Scientist: The target is a restriction endonuclease domain-containing protein from unclassified Gemmatimonadota.

Target sequence: MSYVLKLRDVIVGRSDLAQRDADRRTAHGAFRPGLGWELVEPIFALLPVGDVDASDEQRSRYRRARDTLALVLYAPNGALVETSRIDITPDAASSTGLTLDVGIVDETFWRR

Starting binder: MELTEEEREENRRRRRELERRLDEQIEKIQKLRNQILAYEARRASGDDDDDDDDLSEELYRARKEFRKAVKVWQELFEELIDLQAQ

Colleague: All structures and binding effects here are computed rather than measured, and may be mistaken.

Scientist: What does E78Q do? The binder's E78, on its second helix, only grazes the target's R61.

Colleague: It is disfavored by the calculation. Q78 still grazes R61, but the binder's D82 loses its salt bridge to that arginine, and its I81 loses contact with R61 and a backbone hydrogen bond to the target's R64. The cost probably lies with these neighbors.

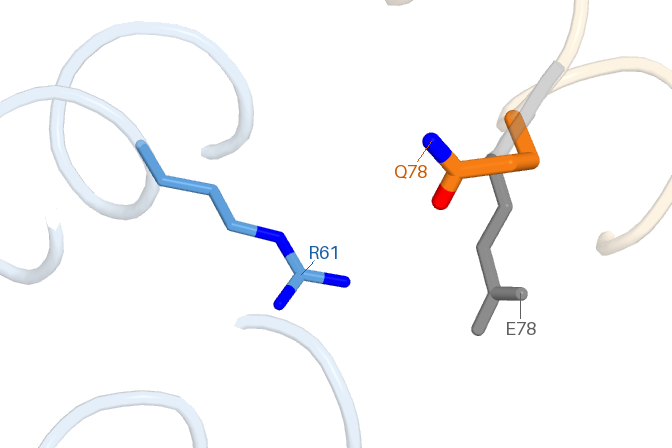
E78Q beside the target's R61, with the old side chain gray, the new one orange and target residues blue. Here and below, any dashes link polar atoms that lie close in one sampled model; only those that persist from model to model count as bonds in the text.

Scientist: And F77I+E78Q? The binder's neighboring F77 rests against the target's I43, A65, T68 and L69.

Colleague: That brings a large predicted loss. I77 reaches only L69, and the binder's Q74 loses its hydrogen bonds to the target backbone. Since E78Q alone costs less, isoleucine likely adds damage by underfilling the ring's space.

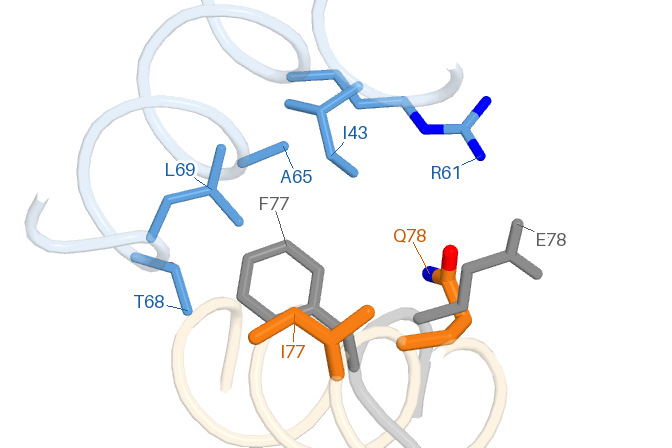
F77I+E78Q with the target's I43, R61, A65, T68 and L69.

Scientist: What about F77W+A85H? Besides that same phenylalanine, it replaces the binder's A85, which brushes the target's R64 from the end of the second helix.

Colleague: The modelled interface deteriorates sharply, and the binder cannot be placed reliably. Tryptophan may be too bulky there, but its effect cannot be separated from the histidine's.

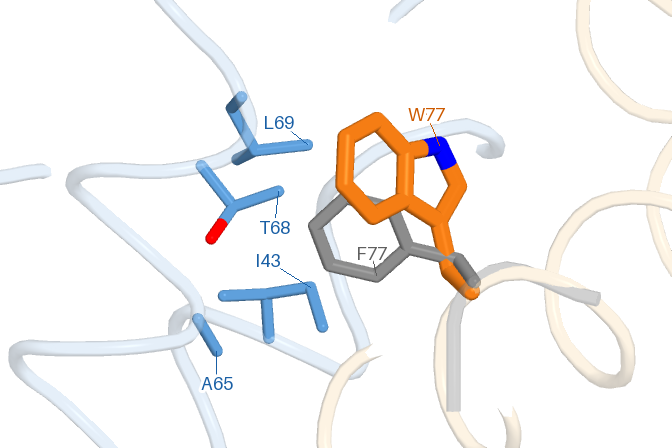
F77W with the target's I43, A65, T68 and L69.

Scientist: How does W73Y fare? W73, on the binder's second helix, lies against the target's L7, L39, I43 and L69.

Colleague: The calculation disfavors it. Y73 retains only L39, and the binder's Q74 loses its bond to that residue's backbone. The smaller ring apparently cannot span this hydrophobic patch.

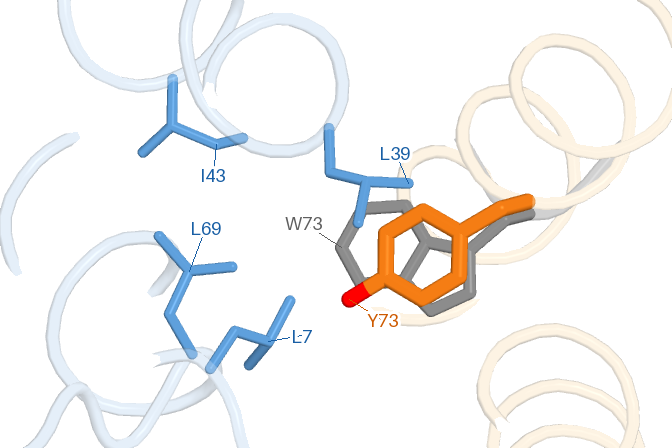
W73Y with the target's L7, L39, I43 and L69.

Scientist: D82, late in the binder's second helix, forms the salt bridge with the target's R61. What happens with D82K?

Colleague: The predicted loss is large. K82 finds no lasting contact, and the binder sits differently on the target. Reversing the charge plausibly turns attraction to the arginine into repulsion.

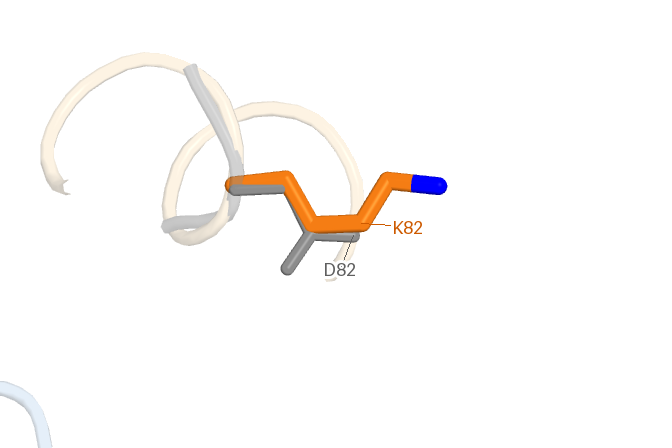
D82K, with the earlier binder superimposed on the variant.

Scientist: Next is R33K+E78K. R33, on the binder's first helix, leans on the target's L35, while E78 skims R61.

Colleague: The prediction is essentially unchanged, so the starting binder remains the working design. Both lysines keep the old contacts, though the binder's I81 slips off R61. Position 78 seems not to need a negative charge, which makes charge alone a poor explanation for E78Q.

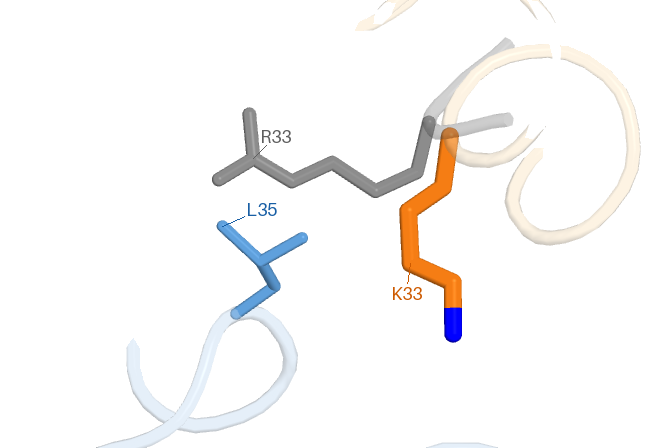
R33K with the target's L35.

Scientist: And L80S+Q84H, toward the end of the binder's second helix? L80 touches the target's T68, while Q84 hydrogen-bonds to T68 and rests on R64.

Colleague: This variant is strongly disfavored by the calculation. S80 hardly reaches T68, H84 has no stable partner, and the binder's I81 lets go of R61 and R64. The helix end seems to loosen, and either replacement could be responsible.

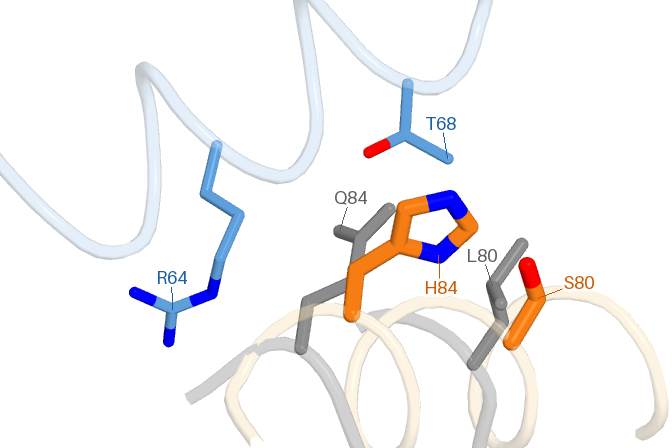
L80S+Q84H with the target's R64 and T68.

Scientist: What if only that glutamine changes, with Q84W?

Colleague: The modelled interface deteriorates badly. W84 keeps R64 but loses the bond to T68, and the binder's I81 no longer packs against R61 or R64. The large ring may disturb its neighbor's seating.

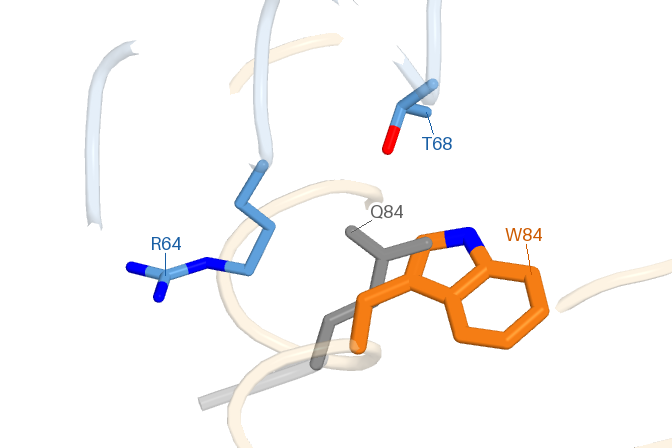
Q84W with the target's R64 and T68.

Scientist: And Q84L, at the same spot beside the target's R64 and T68?

Colleague: It is about neutral in the calculation and is not carried forward. L84 only brushes those residues, with no hydrogen bond. That bond therefore looks dispensable, and tryptophan's trouble is more likely its shape.

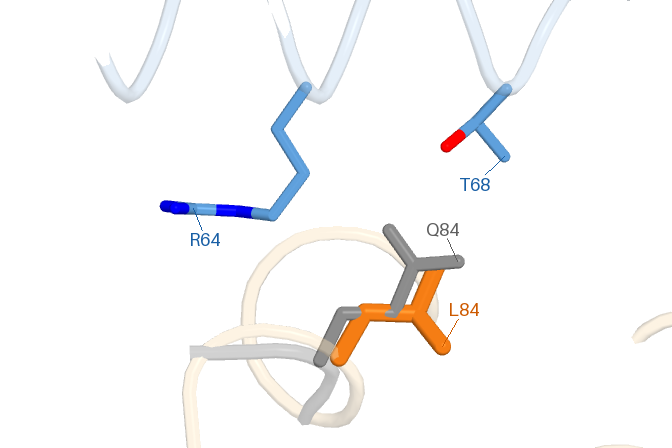
Q84L with the target's R64 and T68.

Scientist: What does Q74D do? Q74, on the binder's second helix, hydrogen-bonds to the backbone of the target's E38 and L39.

Colleague: It gives a large predicted loss, with no dependable binding arrangement. Aspartate is shorter, lacks the amide's hydrogen-bond donor and brings negative charge near E38, any of which could matter.

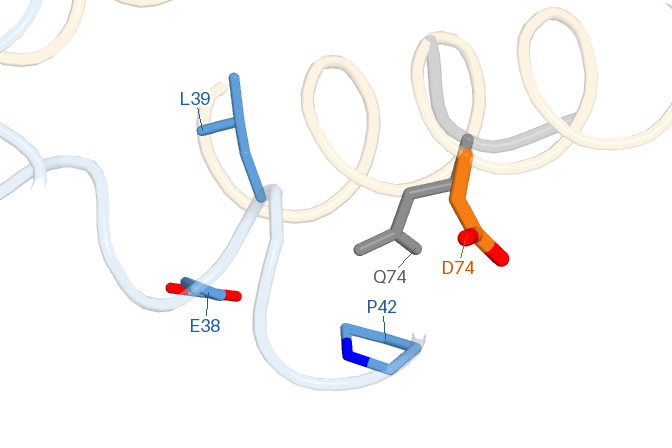
Q74D with the target's E38, L39 and P42.

Scientist: How about Q84Y, again replacing the binder's glutamine that meets R64 and T68?

Colleague: It is disfavored by the calculation, though less than tryptophan. Y84 packs against both without the hydrogen bond. The binder also gains a bond from Q30 to the backbone of the target's D9, and contact between I36 and the target's L35. These contacts don't explain the loss.

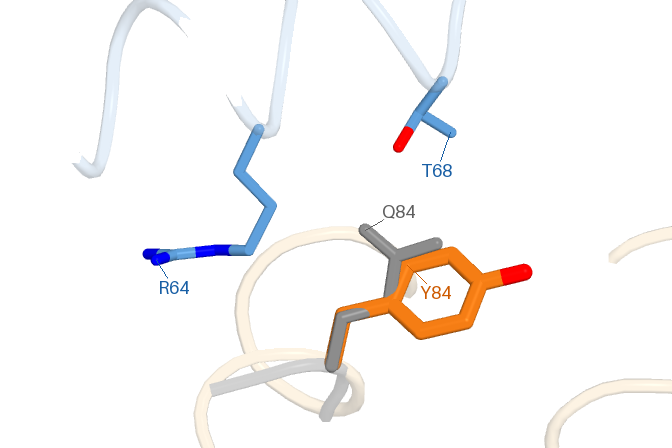
Q84Y with the target's R64 and T68.

Scientist: And I26A+Q84E? Along with that glutamine, it changes I26 on the binder's first helix, which sits against the target's L7 and R8.

Colleague: The modelled interface deteriorates greatly, leaving the binder's placement uncertain. Alanine probably removes useful hydrophobic packing, but the glutamate may contribute too.

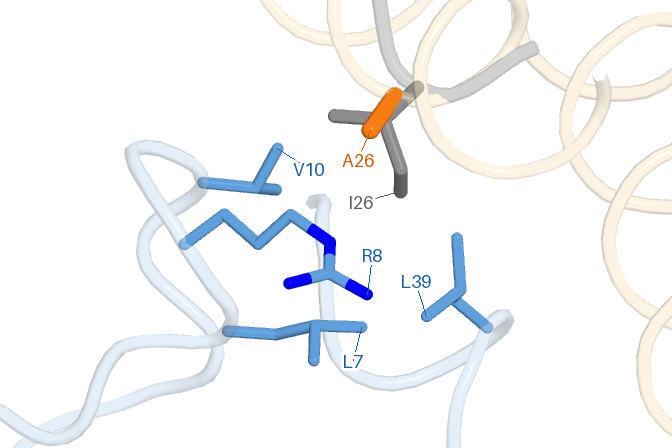
I26A with the target's L7, R8, V10 and L39.

Scientist: What about R67Y+A85K, both on the binder's second helix? R67 only skims the target's E38, and A85 its R64.

Colleague: The calculation strongly disfavors the pair and settles on no trustworthy arrangement. Losing a positive charge near E38 or adding one near R64 might hurt, but such faint contacts leave the cause open.

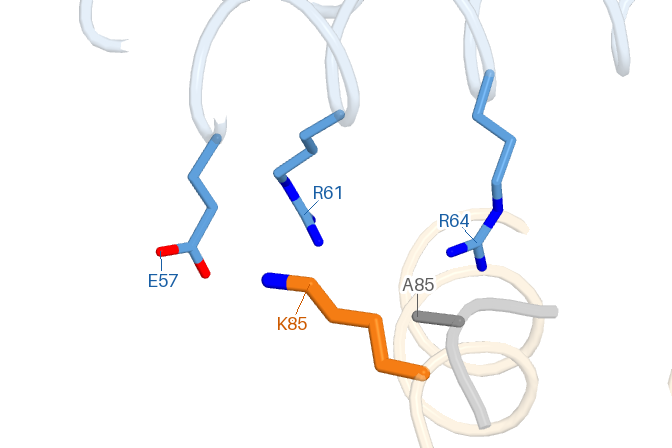
A85K with the target's E57, R61 and R64.

Scientist: What happens with E78F, at the binder's glutamate that grazes R61?

Colleague: That is a predicted gain, and it becomes the working design. F78 packs against the target's P42, I43 and L46, and the binder's Q74 now touches P42. The ring apparently covers a hydrophobic patch that glutamate, glutamine and lysine leave unused. That seems to outweigh the binder's I29 losing L39 and its I81 losing R61.

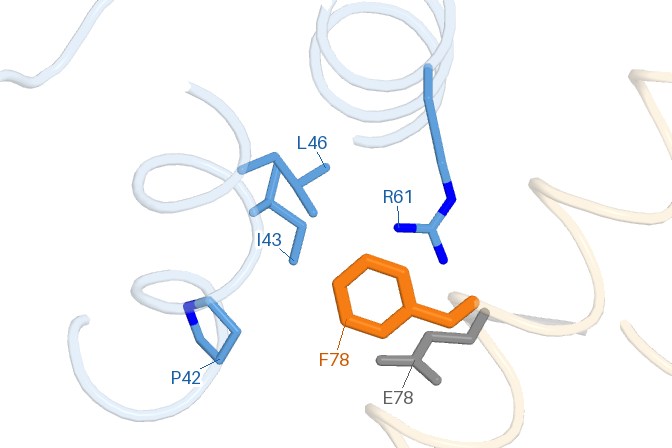
E78F with the target's P42, I43, L46 and R61.

Scientist: On that background, what does Q30H+R33E do? On the binder's first helix, Q30 touches the target's D9 and V10, and R33 its L35.

Colleague: The modelled interface improves, and both replacements join the working design. H30 keeps D9, while E33 touches V10 and L35 and hydrogen-bonds to the backbone of the target's I11. The binder's I29 now meets V10 and L39, and its I36 meets L35. Glutamate can accept a bond from a backbone amide, which may seat this helix better, but neither replacement can be credited alone.

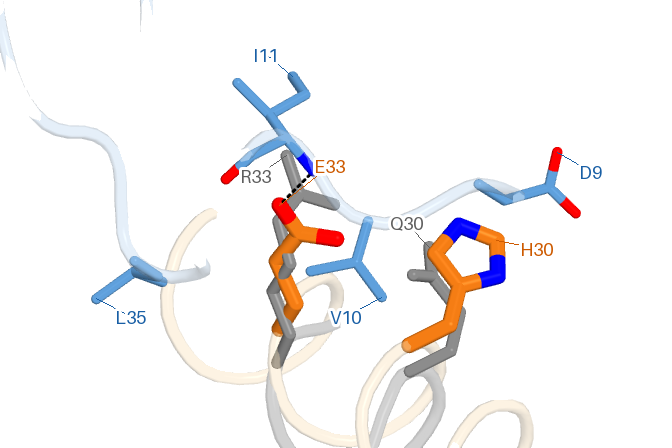
Q30H+R33E with the target's D9, V10, I11 and L35.

Scientist: And R63Y+F77Y, on the binder's second helix? R63 brushes the target's L35, and F77 still lies against I43, A65, T68 and L69.

Colleague: There is no appreciable predicted change, so the working design stays. Y63 packs against L35. Y77 keeps the phenylalanine's contacts and bonds to the backbone of A65 and L69, while the binder's Q84 loses R64. Tyrosine seems to fit, but the added bonds may merely repay the cost of burying a hydroxyl.

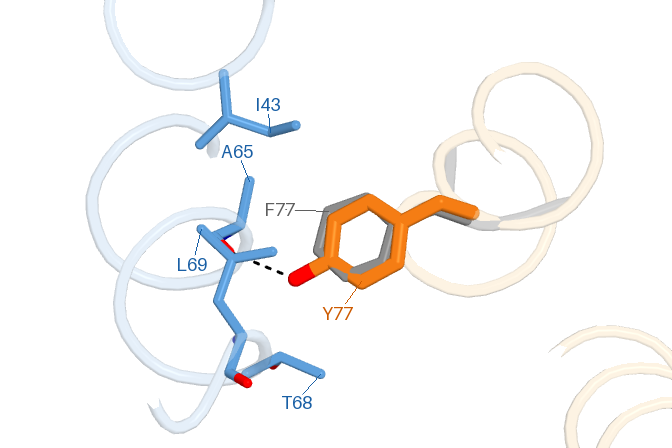
F77Y with the target's I43, A65, T68 and L69.

Scientist: Which design is best overall?

Colleague: The one carrying Q30H+R33E+E78F, a large predicted gain over the start, with a confidently modelled interface.

Final binder: MELTEEEREENRRRRRELERRLDEQIEKIHKLENQILAYEARRASGDDDDDDDDLSEELYRARKEFRKAVKVWQELFFELIDLQAQ

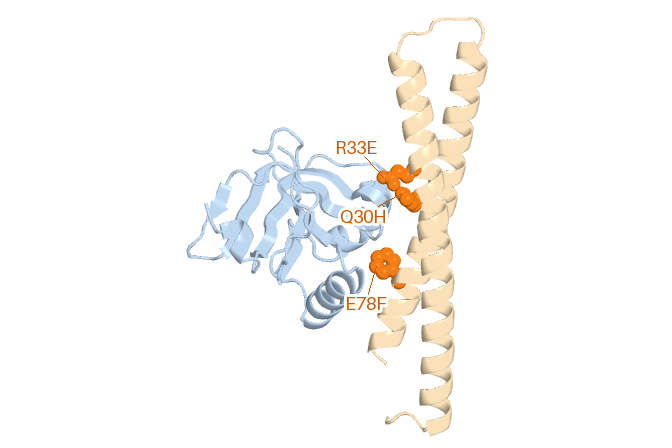
The final complex, with the target pale blue, the binder pale orange and the replaced side chains as orange spheres.

Scientist: What does this target want from a binder?

Colleague: The predictions favor an aromatic core on the binder's second helix: tryptophan at 73, phenylalanine or perhaps tyrosine at 77, and phenylalanine at 78. Together these cover the target's hydrophobic surface around L39, P42, I43, L46 and L69. Beside them, they favor glutamine at 74 for the backbone of the target's E38 and L39, and aspartate at 82 for its R61. The binder's I81 packs near R64, and position 84 takes glutamine or leucine.

On the first helix, the favored design pairs H30 with E33 along the target's D9 to I11. It also keeps I26 and I29 against hydrophobic residues and D23 against the target's R8, though none of these is tested alone.

The predictions argue against smaller side chains at binder positions 73 and 77, aspartate at 74, glutamine at 78, lysine at 82 and large rings at 84.